Student: The target is a sterol carrier protein from Nocardioides faecalis: MGFKDADEVRHFVGGVFLTGFAHPEIGPRLRDSAVVLRLVFTEPASELVVDMPGGRIGAAEDLPEPTVVMRVKAAFANAYFQGRLNLPLAIARRQIAVEGALGGVLKLAPLSAILVPDYVASLRAERRDDLIVR

The starting nanobody, numbered sequentially, is: QVQLQESGGGLVQPGGSLRLSCAASGLTGRIKAASWYRQAPGKERELVATTTVFFAKPQYADSVKGRFTISRDNAKNTVSLQMNSLKPEDTAVYYCNLWLGSSSYYEQYWGQGTQVTVSS

Modelled complex:
């Protein structure tokens, strides 16, 4: 069981970053970073750019050149935002392929733990309890 | 064309209350997040209150917790900020901010601001 299409991947994963930008403590840290993250998903194929300094979430053609590209199966991204995937280990296991400035992402990665309950709640609110890991 | 119009600002004595409202028109998608920011003279714009379809409950800056309440009326596309127990430190221009979701991405829009002045 997984995300049904590209739009659903962008909806839930984009929703995490939107929640981060709108968060009183996380938002400033995202905006103060120099990270422009391109996420390229498979199974299903999908893609999203997060412009941290600009506070924008959207398509690659509308946003600045990425400082880092991460390629990952959608299921692994789902597990990550539930706190069930260790980022450095996932990279070492080739579950996530990275090109570019990884250091900026690693500096921001601990902030995702704060949003785990909100991400899980969003899955439940949209009746996608089947995506909850374990 | 997306337009956000704030209202409800004004002059109030310390301890008083105001209710800000933000009316949205020309929406190109559904409201996914609504926030109020404020900017005092010579200071950076700061997040005051926010609610998203993704949070279980609204979030507030520490300086306003217990005094301010954000709410949404999705049928009327309005967002409100109830401000109670106002202090001189709350004096600022207050801005409405919306995140709209369409099929592929999220876009953010700002209102023009409404002045709130708290003075004796």
């Amino acid at each position: 069981m997984g995300f049904k299409d590209a739009d659903e991947v962008r909806h839930f994963v984009g929703g995490v970053f939107l929640t981060g930008f709108a968060h009183p403590e996380i938002g400033p840290r995202l905006r103060d970073s120099a990270v422009v993250l391109r996420l390229v998903f498979t199974e299903p194929a999908s893609e999203l750019v997060v412009d941290m300094p600009g506070g924008r979430i959207g398509a690659a053609e509308d946003l600045p050149e990425p400082t880092v590209v991460m390629r990952v199966k959608a299921a692994f991204a789902n597990a990550y935002f539930q706190g069930r995937l260790n980022l450095p280990l996932a990279i070492a296991r080739r579950q996530i392929a990275v090109e570019g400035a990884l250091g900026g992402v690693l500096k921001l990665a601990p902030l995702s733990a704060i949003l785990v309950p909100d991400y899980v709640a969003s899955l439940r609110a949209e009746r996608r309890d089947d995506l909850i890991v374990r | 064309q997306v337009q956000l119009q704030e209202s409800g600002g004004g002059l109030v004595q310390p301890g008083g209350s105001l209710r800000l409202s933000c009316a949205a028109s020309g929406l190109t998608g559904r409201i996914k997040a609504a926030s109020w920011y404020r900017q005092a003279p010579g200071k950076e714009r700061e997040l005051v209150a926010t609610t998203t379809v993704f949070f279980a409950k609204p979030q507030y800056a520490d300086s306003v917790k217990g005094r301010f309440t954000i709410s949404r009326d999705n049928a009327k596309n309005t967002v409100s900020l109830q401000m109670n127990s106002l202090k001189p430190e709350d004096t600022a221009v207050y801005y409405c901010n919306l995140w709209l979701g369409s099929s592929s991405y999220y876009e953010q829009y700002w209102g023009q601001g409404t002045q709130v002045t708290v003075s004796s």

Tutor: Every structure and outcome here is computed, and none is measured.

Student: What does T50Q+F54Y do? In the binder's CDR2, T50 hydrogen-bonds to the backbone of target A22, while F54 lies against target H11, G15, L18 and S122.

Tutor: The predicted effect is strongly negative, and no reliable binding mode emerges. A longer glutamine or an added hydroxyl may crowd these helices, but either change could be responsible.

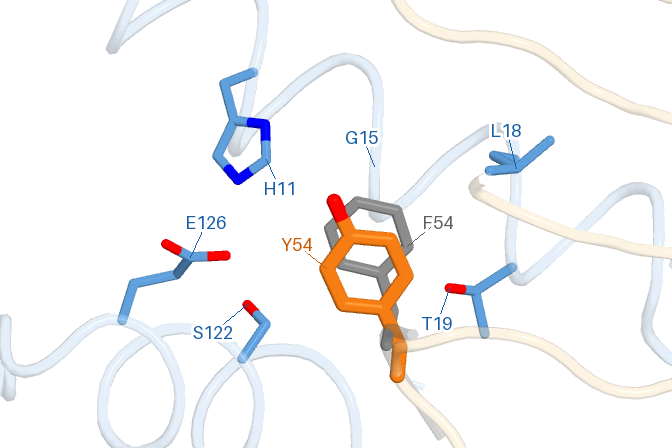
F54Y near target H11, G15, L18 and S122, with the old side chain gray, the new one orange and target residues blue. Throughout, dashed lines are the polar contacts of just the one model drawn; the text goes by what most predictions agree on, which may be fewer bonds.

Student: And G101E, at a CDR3 glycine with no lasting target contact?

Tutor: It is expected to enhance affinity and becomes the parent. E101 rests against target H11 and hydrogen-bonds to it, and binder Y106 gains a bond to that histidine too. These polar contacts apparently outweigh some lost packing around H11 and L18.

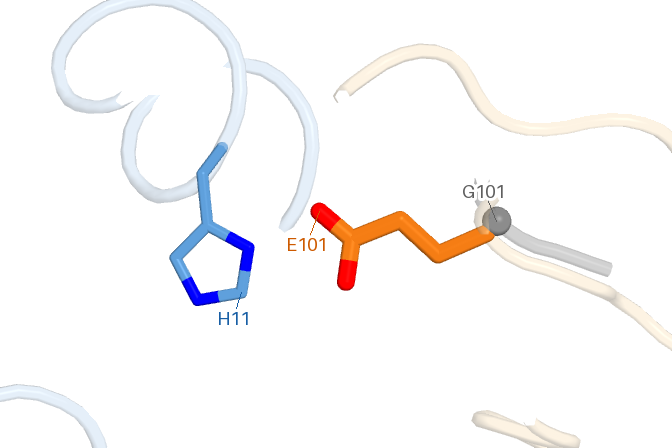
G101E beside target H11.

Student: What about A33H? This CDR1 alanine only grazes target L18.

Tutor: It is predicted to be very damaging, leaving the complex uncertain. There is probably too little room for a histidine ring.

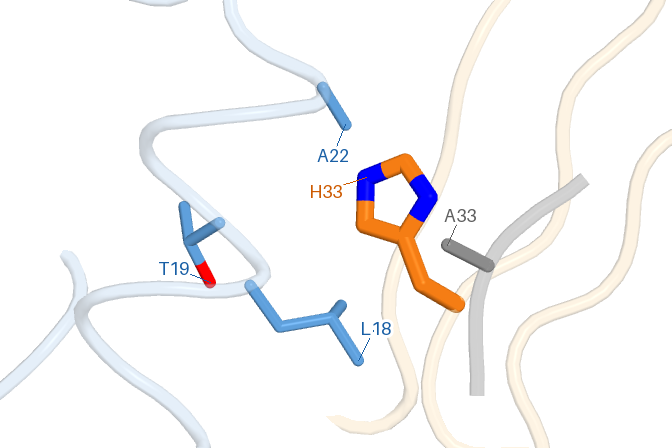
A33H near target L18, T19 and A22.

Student: How does F54W+Y105M fare? F54 touches target G15, L18 and S122, and CDR3's Y105 touches target R10, L48, G58 and A59.

Tutor: It is predicted to be neutral, so the parent stays. W54 keeps G15 and S122, M105 keeps only G58, and binder T50 settles against target A22. The lost contacts seem dispensable or compensated.

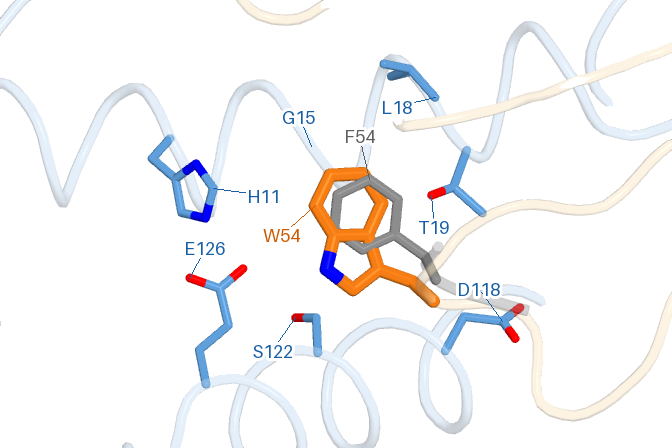
F54W near target G15, L18 and S122.

Student: And W99L+Y106K, both in CDR3? W99 covers target L18, F21 and I57. Y106 hydrogen-bonds to target H11 and lies along G14, G15, L18 and I57.

Tutor: This mutant underperforms badly in silico, with no dependable placement. Removing both aromatics plausibly strips the cover from a hydrophobic patch, though their shares cannot be separated.

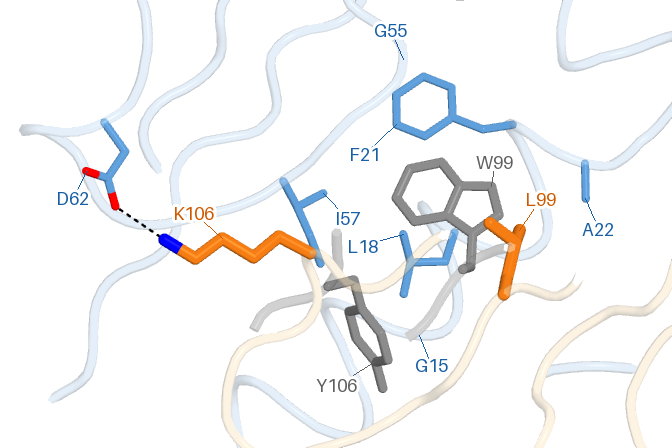
W99L+Y106K near target G15, L18, F21 and I57.

Student: What of Q108Y? This CDR3 glutamine hydrogen-bonds to the backbone of target G55.

Tutor: It is expected to reduce affinity sharply, and the binder finds no convincing position. A rigid ring probably cannot reproduce the flexible amide's bond.

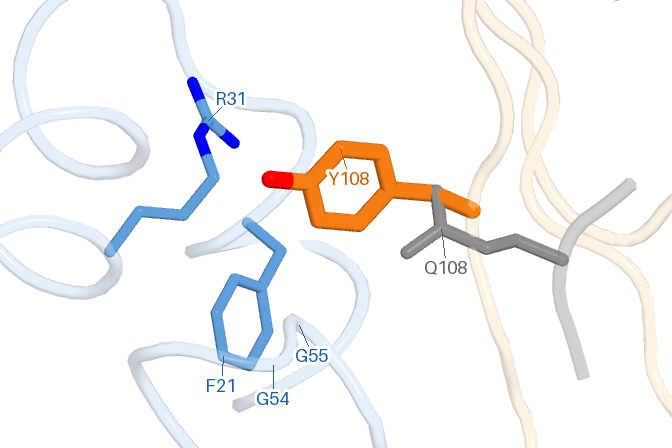
Q108Y near target F21, R31, G54 and G55.

Student: Take W99Y+E101G, changing the tryptophan on target L18, F21 and I57 and the glutamate bonded to target H11.

Tutor: The pair is predicted to be highly deleterious. Y99 keeps L18 and bonds to the backbone of target G55, but loses F21 and I57, while G101 lets go of H11. The new bond seems poor compensation for those losses.

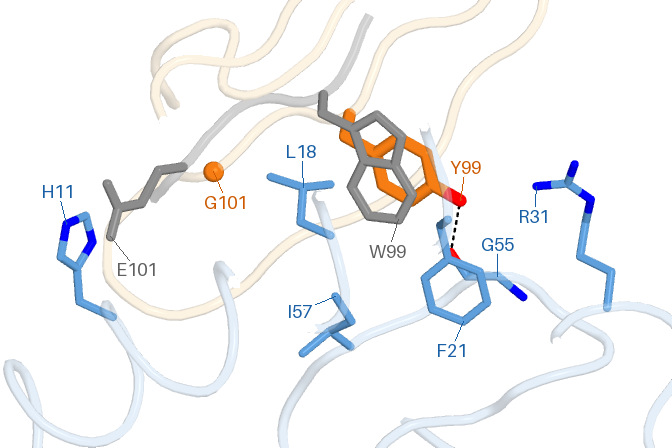
W99Y+E101G near target H11, L18, F21, G55 and I57.

Student: And T52E+Y106S? CDR2's T52 brushes target L18 and A22, and Y106 spans target H11 to L18, plus I57.

Tutor: A large loss of affinity is expected, with no trustworthy arrangement. Serine may leave a gap, and glutamate may put charge against nonpolar surface; either could suffice.

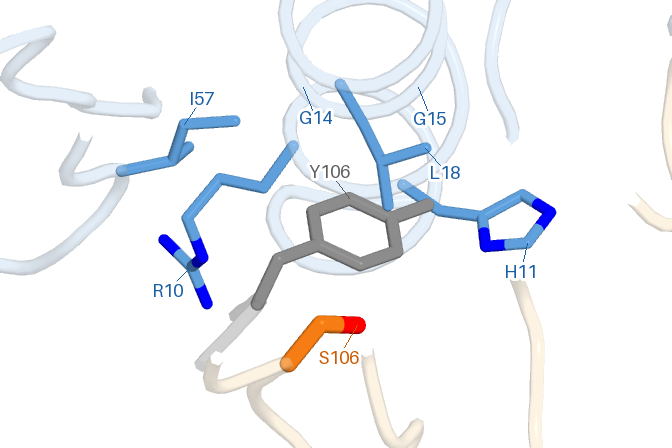
Y106S, overlaid on the parent's pose, near target H11, G14, G15, L18 and I57.

Student: What does Y106E do alone, replacing that same ring and its bonds to target H11?

Tutor: The predicted effect is severely negative, and the docking is again unresolved. This isolates Y106 as important. Target G14 and G15 lack side chains, so they likely offer a flat surface suited to a ring, which would also fit the lysine and serine results.

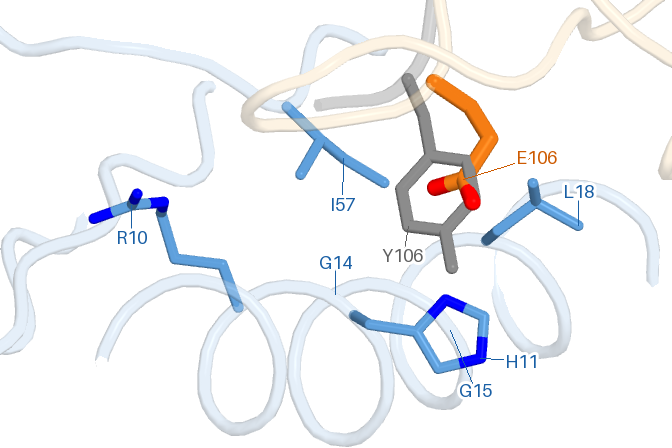
Y106E, overlaid on the parent's pose, near target H11, G14, G15, L18 and I57.

Student: How about W99Y+Y105V? W99 sits on target L18, F21 and I57, and Y105 on target R10, L48, G58 and A59.

Tutor: In silico, it underperforms by a wide margin. Y99 again gives up F21 and I57 for a bond to target G55. V105 touches only the target's D62, and binder E101 loses H11. The recurring loss suggests that tryptophan's breadth matters, although W99Y is never seen alone.

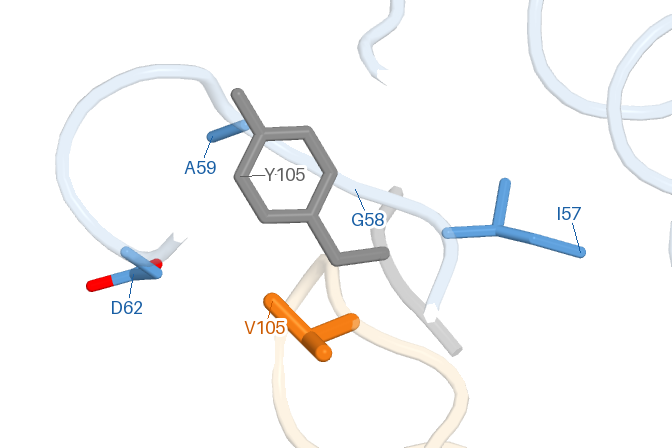
Y105V, with the parent overlaid on the mutant's pose, near target I57, G58, A59 and D62.

Student: And T50I+Y105V? T50 now only skims target A22 and P24, while Y105 has those same four neighbors.

Tutor: This is predicted to be very damaging, and no clear complex forms. Isoleucine adds bulk and removes a hydroxyl, while valine has little reach, but the cause is unresolved.

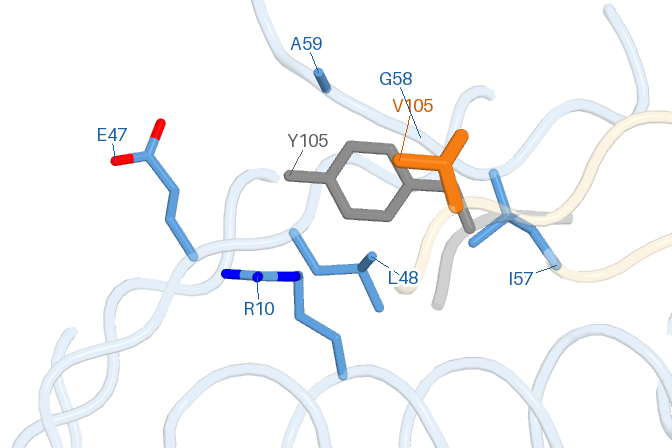
Y105V near target R10, L48, G58 and A59.

Student: What about K32I+Q108S? CDR1's K32 lightly touches target H11 and L18, and Q108 bonds to target G55.

Tutor: It is expected to reduce affinity greatly. I32 and binder A33 and T52 gain packing against L18, but S108 hardly reaches G55. Together with Q108Y, that hints that the glutamine's bond matters, though losing the lysine may contribute.

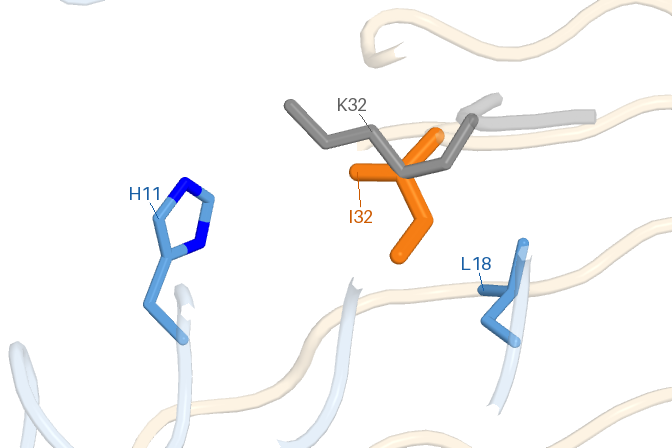
K32I near target H11 and L18.

Student: And S104G+Y105W in CDR3? S104 contacts target D7 and R10, and Y105 contacts target R10, L48, G58 and A59.

Tutor: This mutant outperforms the parent in silico and replaces it. W105 keeps all but L48. The backbones of binder G104 and S103 now hydrogen-bond to R10, and Y106 trades one bond to target H11 for one to the G15 backbone. Glycine may let the loop settle closer, but neither change is isolated.

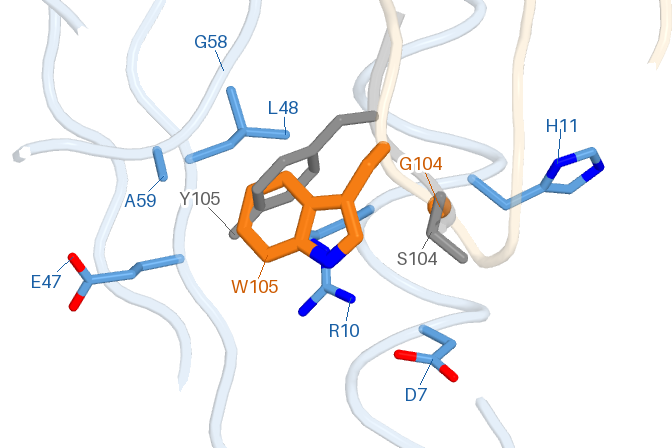
S104G+Y105W near target D7, R10, G58 and A59.

Student: What does T50P+F55D do? T50 grazes target A22, and CDR2's F55 lies against target T19, H23 and D118.

Tutor: It is predicted to be strongly deleterious. P50 still grazes A22, D55 holds no stable contact, and binder F54 leaves target G15, L18 and T19. Binder K32 does gain a salt bridge with target E126. D118 may repel the aspartate, and proline may distort its strand.

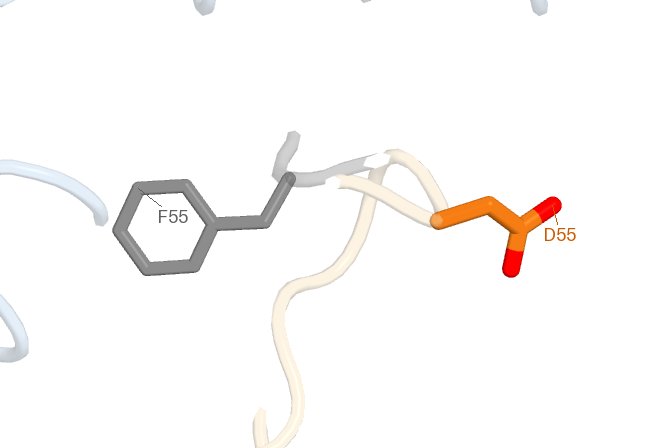
F55D, with the parent overlaid on the mutant's pose and no target residue near enough to draw.

Student: And T52L+F55K? T52 brushes target L18 and A22, and F55 has the same three partners.

Tutor: The pair is predicted to be beneficial and is carried forward. K55 forms a salt bridge with target D118, while L52 only skims L18 and T19. Binder F54 shifts toward D118, T50 regains its bond to A22, and K32 pairs with E126. That last bridge also appears with T50P+F55D, so complementing D118 is the likelier explanation, though leucine may help.

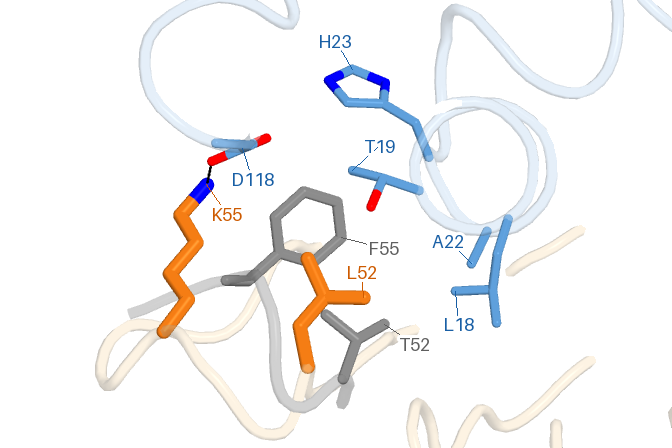
T52L+F55K near target L18, T19, A22, H23 and D118.

Student: What about W105D, at the ring lying on target R10, G58 and A59?

Tutor: It is predicted to be tolerated, with no clear gain, so the parent stays. D105 makes no persistent contact, and binder Y106 bonds to the backbone of R10 as S103 loses its bond to that residue. The ring seems optional, which suggests the earlier gain owes more to G104.

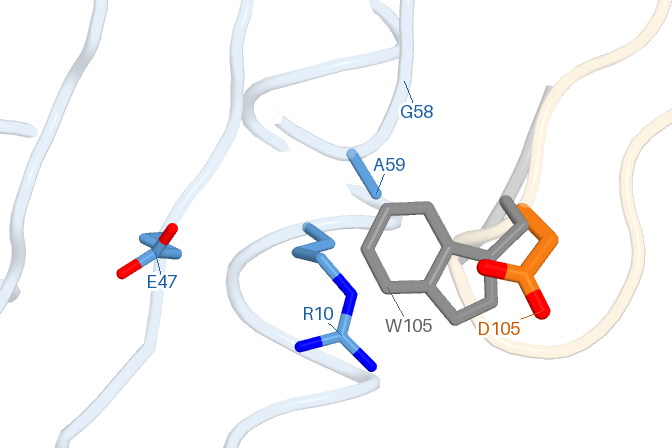
W105D near target R10, E47, G58 and A59.

Student: Which design is best overall?

Tutor: The one carrying T52L+F55K+G101E+S104G+Y105W. It outperforms the start by a wide margin in silico, with a confidently modelled interface: QVQLQESGGGLVQPGGSLRLSCAASGLTGRIKAASWYRQAPGKERELVATTLVFKAKPQYADSVKGRFTISRDNAKNTVSLQMNSLKPEDTAVYYCNLWLESSGWYEQYWGQGTQVTVSS

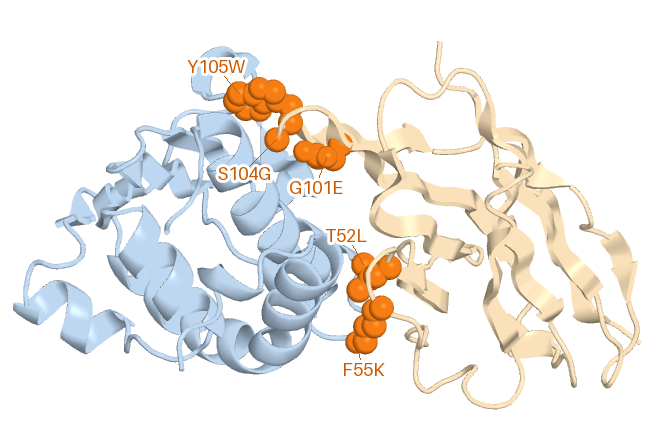
The final complex, with the target pale blue, the binder pale orange and side chains differing from the start as orange spheres.

Student: So what does this target want from a binder?

Tutor: The predictions favor an aromatic core, with binder W99 over target L18, F21 and I57, and Y106 against target G14 and G15. Around it they favor polar partners: E101 for target H11, Q108 for the G55 backbone, a flexible G104 near R10, and T50 for the A22 backbone. Lysines at binder 55 and 32 complement target D118 and E126. Position 54 appears to accept phenylalanine or tryptophan, and 105 is fairly permissive, although both valine mutants fare poorly.

They disfavor bulk at 33 and replacing Y106 or Q108. On evidence from combined changes only, they also argue against shrinking W99, replacing T50 or placing an acid at 55.